# Design review: an antibody Fv against a Cytophagales nucleotidyltransferase domain

A helix-borne tyrosine, flanked by acidic residues, distinguished the site on this target, a nucleotidyltransferase domain-containing protein from Cytophagales. The site also took in a strand, nearby loops and the N-terminal segment. Every structure and binding outcome here was computed, and none was measured experimentally.

Target sequence: METTYQPKALSPDQLQALSQEVKQALTELYGERLAQVVLYGSYARGDFRAESDIDYMVILNDTEVKSANEIRYMIDAVYDLSEKHTTLISVKPTSLKKYLQSDLFLYQDVRREGKVV

Starting Fv: VH: EVQLVQSGAEVKKPGASVKVSCKASGYTFILNDIHWVRQAPGQGLEWIGGITLFRGKPKYRQKFQGRVTMTADTSTSTVYMELSSLRSEDTAVYYCARDRQGGSGIVISSKLIVWGQGTLVTVSS VL: DVQVTQSPSSLSASVGDRVTITCRSSQSALNEFGFNLLSWYLHKPGKAPQLLIYEASLRLSGVPDRFSGSGSGTDFTLTISSLQPEDFATYYCMQVQDGTRTFGQGTKVEIK

Co-folded model of the target and the binder:
Amino acid sequence: METTYQPKALSPDQLQALSQEVKQALTELYGERLAQVVLYGSYARGDFRAESDIDYMVILNDTEVKSANEIRYMIDAVYDLSEKHTTLISVKPTSLKKYLQSDLFLYQDVRREGKVV
Amino acid sequence: EVQLVQSGAEVKKPGASVKVSCKASGYTFILNDIHWVRQAPGQGLEWIGGITLFRGKPKYRQKFQGRVTMTADTSTSTVYMELSSLRSEDTAVYYCARDRQGGSGIVISSKLIVWGQGTLVTVSS
Amino acid sequence: DVQVTQSPSSLSASVGDRVTITCRSSQSALNEFGFNLLSWYLHKPGKAPQLLIYEASLRLSGVPDRFSGSGSGTDFTLTISSLQPEDFATYYCMQVQDGTRTFGQGTKVEIK
């Protein structure tokens, strides 16, 4: 299959600019509900490819977080930033408790490798 | 305003190929999935396949695998669907439709809201 | 291979009637994140399909509240609480599984 588009990975400066804009957009949406935004995945590790998503965990102060509801709430802002920066952004909303305490491999990896924005 | 404009009607003979175009405007072309859906006379809607433009990867319904090719030209913001070895049962109206692409390959809310106007393809002897 | 079956295939109804259409899938539409990737479309001859309901139960902005969706996993229902003249059309459910889309065979809602 052929396409004329060739994706490009973000530079460190481009990644920093995107992360600041993600943090600002989520702060505007969530206010005091937002505990942290954590960059994770290949861009946090440094082993990303040109077609890699940029992964952010969105940590909320809520006692319980229903991922589907929160993704819907933030997805238009996420799409706008994806469009502006010509990249794909993935979001993973979670509670602060789950981020700190879950034994699932994803959360262990984010705690070990993630970078607070 | 977001629009998808398709190429005009086609008349083909069995065994030929048809290439239908779908030109996009009003959004960032590469951050979208374009899907093709057809309806034959007296039949329901049938998904043919789609192309994820950012990663350049098509996915086809298995029954069309080997007969369909979906490609894109970013310089003209146009997606193409080519269907080969045409049969009379391929007579249908072919639609393209847009979905916004989500990260990590997750289709969080598959919302086919923007559709092309449809292209009638007639396959007759 | 995902198989999606709608019931009934057709029905006759009058303006003001409550209509219920079901959609059953051979594989769960619930993905790993808890989304039901099942949607409902309205289709009239000569026009492109029109999205009504996504994620099983969420109404698209601008769709009248007489349309509602319910269900999870493999069994889903579209309900029209009080049919209007513009609602006579063919309705399709569509499931996303592993990036493929599968439409049900359709339910034609006709004037009685």

H: and L: mark the binder's heavy and light chains, numbered sequentially rather than by an antibody scheme; unprefixed residues belong to the target. Each round modified the parent, the best design so far, and its substitutions were carried forward only if predicted binding improved.

## The heavy-chain loops and CDR-L2

Round 1 changed H:threonine 28 to proline and H:leucine 53 to tryptophan. The threonine had rested on Glu83, while the leucine grazed Tyr5. The variant was predicted to bind more weakly. Neither new residue held a steady contact, and H:Ser104 lost a hydrogen bond to Asp53, perhaps because rigidity or bulk displaced the loops.

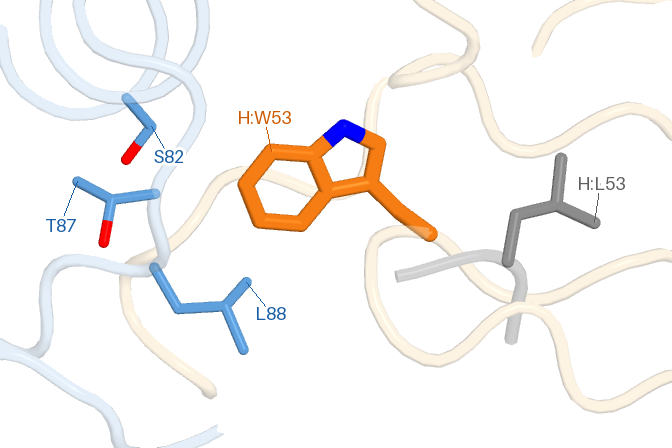
H:leucine 53 to tryptophan near Ser82, Thr87 and Leu88, with the old side chain gray, the new one orange and target residues blue. Each close-up shows one of several predicted models, with close polar atoms joined by dashes; the text goes by what most predictions agree on, which may be fewer bonds.

Round 2 took H:leucine 31, against Ser82 and Glu83, and L:leucine 58, against Arg72, both to isoleucine. Predicted binding was about the same. H:Ile31 additionally reached Thr86 and Thr87, and salt bridges formed elsewhere to Glu2 and Glu83, but L:Ile58 only brushed Arg72. The added contacts brought no evident benefit.

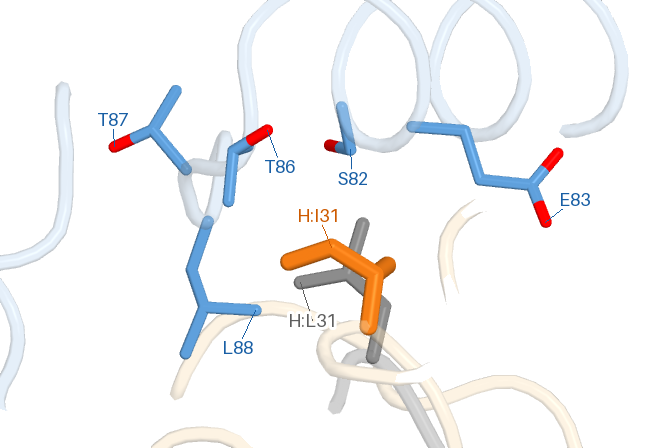
H:leucine 31 to isoleucine beside Ser82, Glu83, Thr86 and Thr87.

Round 3 paired L:tyrosine 54 to aspartate with L:glutamate 55 to lysine. The framework tyrosine had no lasting contact; the glutamate formed a salt bridge with Arg72. This design was predicted to bind more weakly. Neither replacement engaged the target, and L:Leu58 came off Arg72. Turning the arginine's acidic partner positive was the likeliest cause, though it was not tested alone.

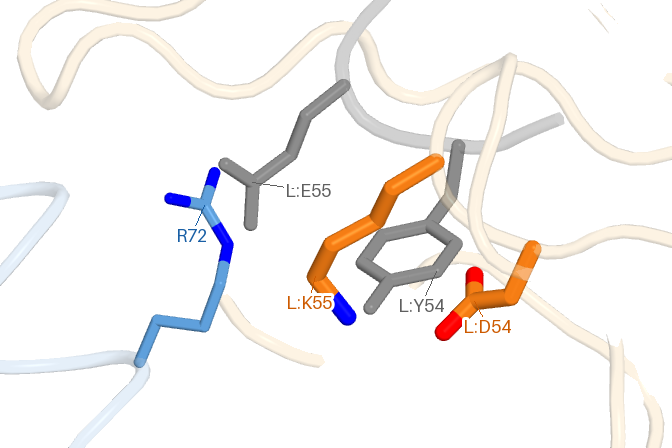
L:glutamate 55 to lysine and L:tyrosine 54 to aspartate, with Arg72.

In round 4, H:arginine 55, salt-bridged to Asp53, went to isoleucine, and H:arginine 100, lying against Tyr79, went to histidine. Weaker binding was predicted. H:Ile55 leaned on Glu51, H:His100 scarcely reached Tyr79, and other contacts with Ser82, Leu88 and Asp53 disappeared. Long, positive side chains probably suited this acidic surface better.

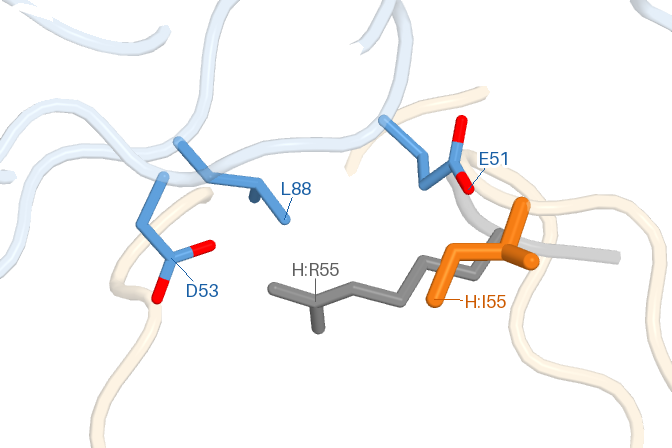
H:arginine 55 to isoleucine near Glu51, Asp53 and Leu88.

## The Tyr5 patch and the helix face

Round 5 changed both H:isoleucine 30 and H:phenylalanine 54 to tyrosine. The isoleucine had touched Tyr5 and Thr86, and the phenylalanine sat among Tyr5, Pro7, Glu51, Thr87 and Leu88. The result was predicted to bind far more weakly. It could not be placed reliably on the target, so crowding around Tyr5 remained only a guess.

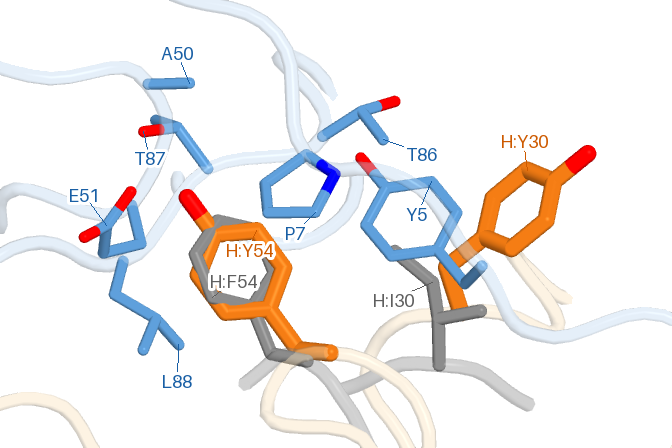
H:isoleucine 30 and H:phenylalanine 54, each to tyrosine, with Tyr5, Pro7, Thr86 and Leu88.

Round 6 combined H:serine 110 to glycine, at a position without steady contact, with L:phenylalanine 35 to isoleucine, where the CDR-L1 ring had covered Ala68 and Ile71. The prediction hardly moved. L:Ile35 kept only Ala68, but L:Phe33 took over Ile71, which may have compensated.

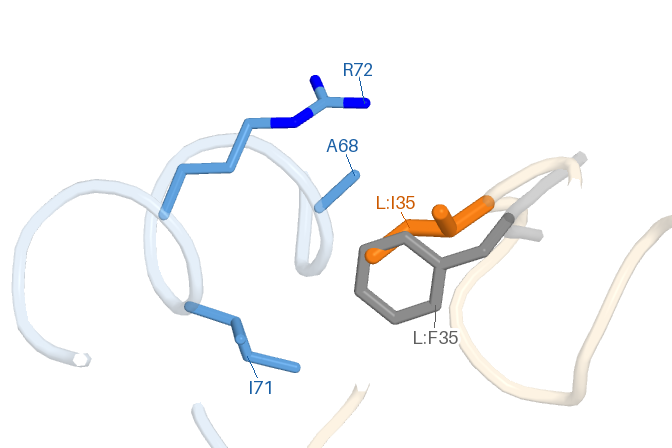
L:phenylalanine 35 to isoleucine beside Ala68, Ile71 and Arg72.

Round 7 changed H:glycine 102 to leucine and L:phenylalanine 33 to arginine. The glycine had skimmed Tyr79 and Leu88, and the phenylalanine Lys92. The variant was predicted to bind about as tightly as the parent. H:Leu102 settled against Ile75 and Tyr79, while L:Arg33 put a positive charge near Lys92, so repulsion may have cancelled better packing.

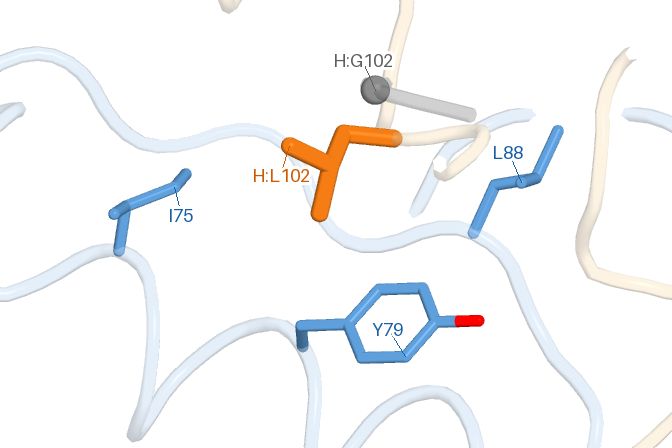
H:glycine 102 to leucine among Ile75, Tyr79 and Leu88.

Round 8 repeated H:phenylalanine 54 to tyrosine in the Tyr5 patch, now with L:leucine 58 to arginine, where the leucine had met Arg72. Predicted binding stayed level. H:Tyr54 kept the ring's contacts except Glu51, and L:Arg58 lay against Arg72 despite their like charges. This tolerance pointed to H:Tyr30, or the two tyrosines together, as the problem in round 5.

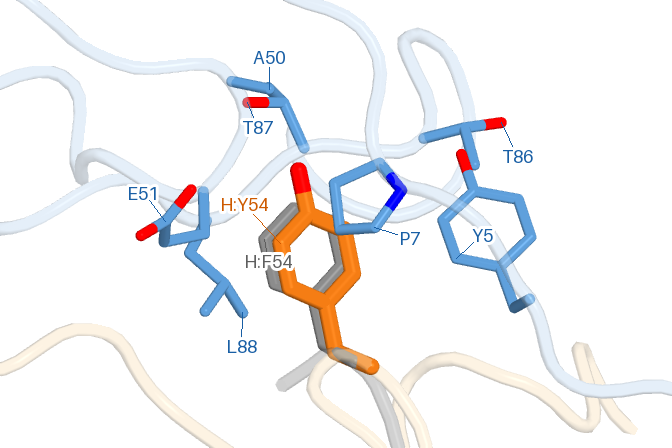
H:phenylalanine 54 to tyrosine with Tyr5, Pro7, Glu51, Thr87 and Leu88.

## CDR-H3 between strand and helix

Round 9 changed H:serine 104 to lysine and L:leucine 58 to phenylalanine. The serine had hydrogen-bonded to Asp53 and Ser90 through its backbone and to Asp53 through its hydroxyl; the leucine touched Arg72. This design was predicted to bind more tightly and became the parent. H:Lys104 kept the backbone bonds and lay against Asp53, while L:Phe58 rested on Arg72. A positive charge near the aspartate, an aromatic ring beside the arginine, or both could have helped.

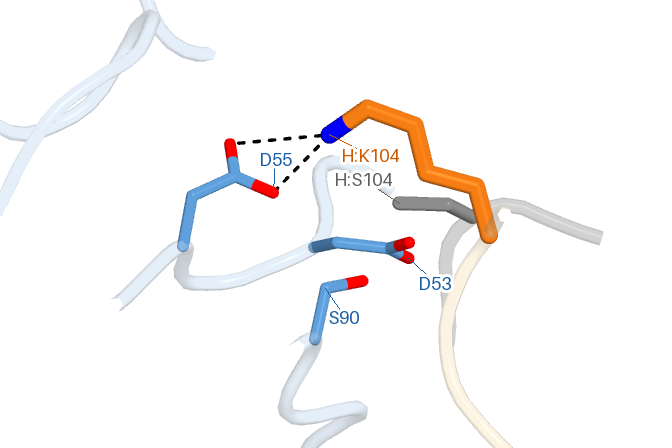
H:serine 104 to lysine near Asp53, Asp55 and Ser90.

Round 10 took H:arginine 100 to asparagine and L:glycine 34 to lysine. In this parent the arginine formed a salt bridge with Asp76 and lay along Tyr79, and the glycine grazed Ala68. The pair was predicted to bind more weakly. Neither new side chain found a stable partner, and H:Leu31 lost its backbone hydrogen bond to Tyr79. As in round 4, the arginine's reach and charge were probably missed.

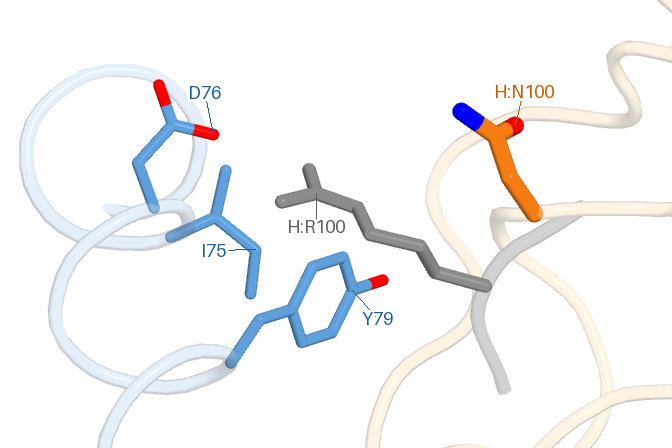
H:arginine 100 to asparagine beside Ile75, Asp76 and Tyr79.

Round 11 changed H:leucine 31 to phenylalanine and returned H:lysine 104 to serine. The leucine had engaged Tyr79, Ser82 and Glu83, and the lysine Asp53 and Ser90. Predicted binding weakened. H:Phe31 kept Glu83 but left Tyr79 and Ser82 for Thr86, Thr87 and Leu88, while H:Ile30 lost Thr86 and H:Ser104 bonded only to Asp53. The larger ring may have displaced its neighbor, although losing the lysine could also explain the outcome.

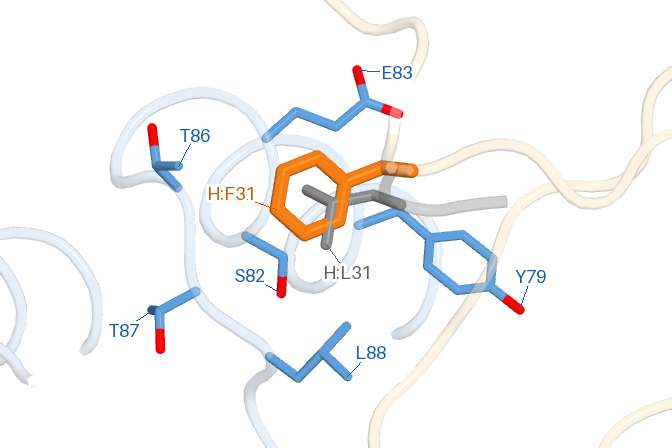
H:leucine 31 to phenylalanine with Tyr79, Ser82, Glu83, Thr86 and Leu88.

Round 12 changed H:aspartate 99 to threonine and H:isoleucine 106 to alanine. The aspartate had no steady target contact, whereas the isoleucine pressed on Ile75, Ser90 and Val91. The variant was predicted to bind more tightly, and both substitutions were kept. Neither new residue held the target; L:Phe35 gained Arg72, and H:Arg98 lost a hydrogen bond to Tyr79. These contacts did not explain the gain. Removing negative charge near an acidic target, or letting the loop resettle, might have contributed.

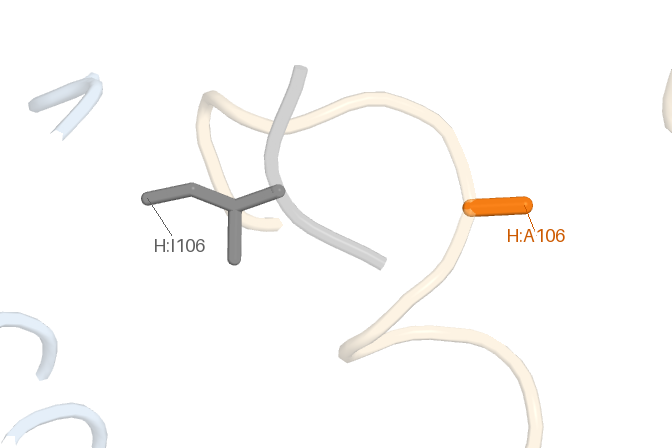
H:isoleucine 106 to alanine, with the old binder overlaid on the new pose and no target residue near enough to draw.

## The Ser90 strand and the flanking contacts

Round 13 took both H:asparagine 32, which brushed Tyr79, and H:lysine 104, now resting on Ser90, to serine. The design was predicted to bind more weakly. H:Ser32 had no stable contact, and H:Ser104 only skimmed Asp53, Ser90 and Val91. Framework H:Thr74 also lost contacts with Thr3 and Thr4, suggesting a wider shift in the pose.

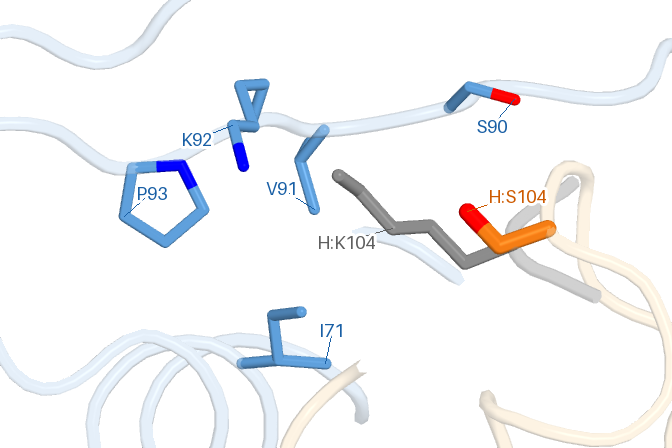
H:lysine 104 to serine near Ser90, Val91 and Lys92.

Round 14 joined H:lysine 104 to serine with L:phenylalanine 35 to isoleucine. The lysine had touched Ser90, and the ring Ala68, Ile71 and Arg72. Binding was predicted to be weaker. H:Ser104 hydrogen-bonded to the Val91 backbone, and L:Ile35 retained only Ala68. Because that isoleucine had been tolerated in round 6, the lysine looked the more costly loss, though the parent differed.

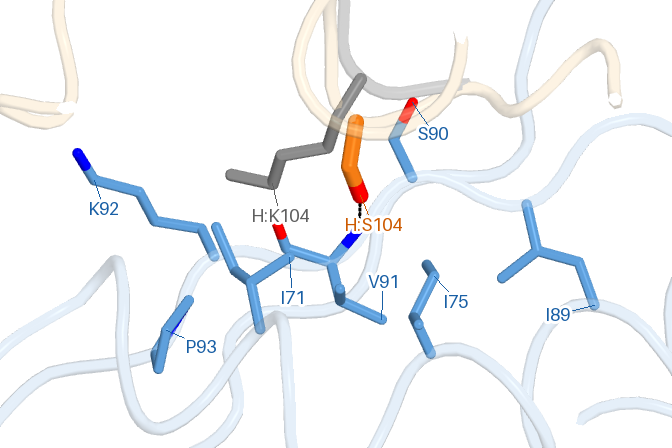
H:lysine 104 to serine with Ile75, Ile89, Ser90 and Val91.

Round 15 changed H:isoleucine 30, against Tyr5 and Thr86, to threonine, and H:lysine 104, against Ser90, to serine. This variant was predicted to bind far more weakly. H:Thr30 kept Tyr5 alone, H:Ser104 made only glancing contacts, and H:Thr74 lost its hydrogen bonds to Thr3. The drop exceeded those of the other serine reversions, suggesting that the isoleucine's hydrophobic bulk mattered in its own right.

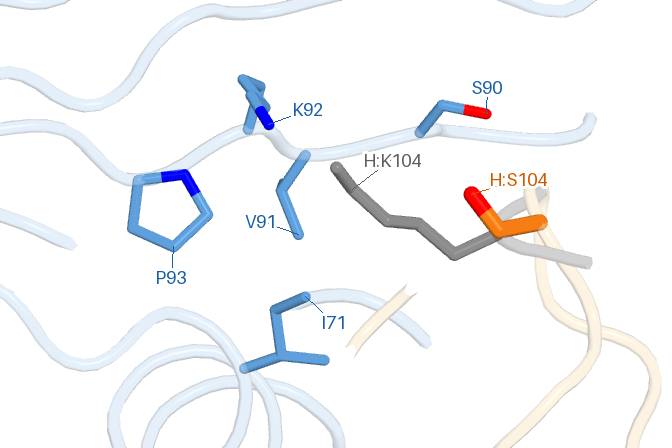
H:lysine 104 to serine alongside Ile71, Ser90, Val91 and Pro93.

Round 16 changed H:asparagine 32 to arginine and L:phenylalanine 58 to leucine. The asparagine had grazed Tyr79, and the ring had covered Arg72. The result was predicted to bind more weakly. H:Arg32 and H:Arg100 formed salt bridges with Glu83, but L:Leu58 hardly reached Arg72, H:Leu31 left Ser82, and H:Thr74 released Thr3. The new charge pairs apparently did not repay those losses.

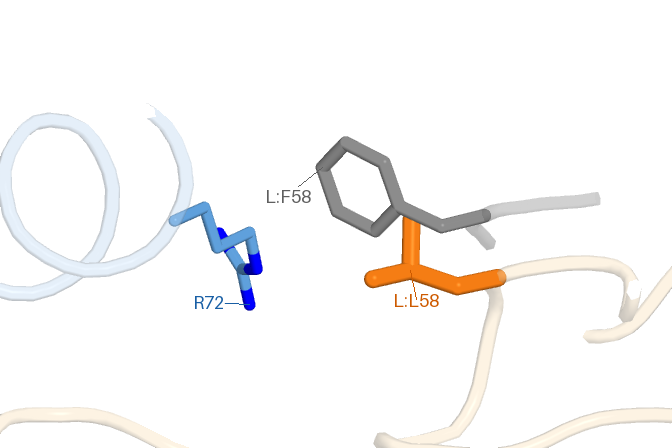
L:phenylalanine 58 to leucine beside Arg72.

## The whole interface

The best design came from round 12 and carried H:Thr99, H:Lys104, H:Ala106 and L:Phe58. It was predicted to bind far more tightly than the starting Fv, with moderate confidence in the modelled interface.

Final Fv: VH: EVQLVQSGAEVKKPGASVKVSCKASGYTFILNDIHWVRQAPGQGLEWIGGITLFRGKPKYRQKFQGRVTMTADTSTSTVYMELSSLRSEDTAVYYCARTRQGGKGAVISSKLIVWGQGTLVTVSS VL: DVQVTQSPSSLSASVGDRVTITCRSSQSALNEFGFNLLSWYLHKPGKAPQLLIYEASFRLSGVPDRFSGSGSGTDFTLTISSLQPEDFATYYCMQVQDGTRTFGQGTKVEIK

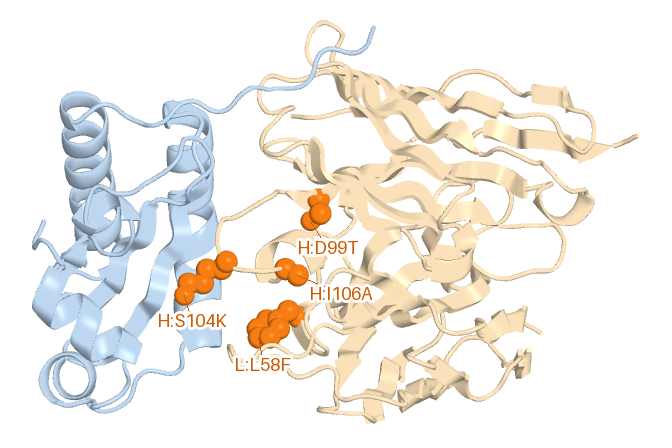
The final complex, with the target pale blue, the binder pale orange and side chains that differ from the start as orange spheres.

The predictions favored hydrophobic packing bordered by complementary charges. Around Tyr5, that meant isoleucine at H:30 and an aromatic ring at H:54, with leucine or isoleucine at H:31 against Ser82 and Glu83. The acidic surface favored long, positive side chains: H:Arg55 at Asp53, H:Arg100 at Asp76 and Tyr79, and H:Lys104 by Ser90. Arg72 was best served by acidic L:Glu55 and aromatic L:Phe58. Smaller or uncharged residues at H:106 and H:99 were favored as a pair, and the heavy framework around H:Thr74 held the target's N-terminus.

Because substitutions came in pairs, each single-position preference remained an inference. The predictions argued against tyrosine or threonine at H:30, phenylalanine at H:31, proline at H:28 together with tryptophan at H:53, reversing the charge at L:55, and stripping positive charge from H:55, H:100 or H:104. They favored preserving these anchors over simply adding contacts.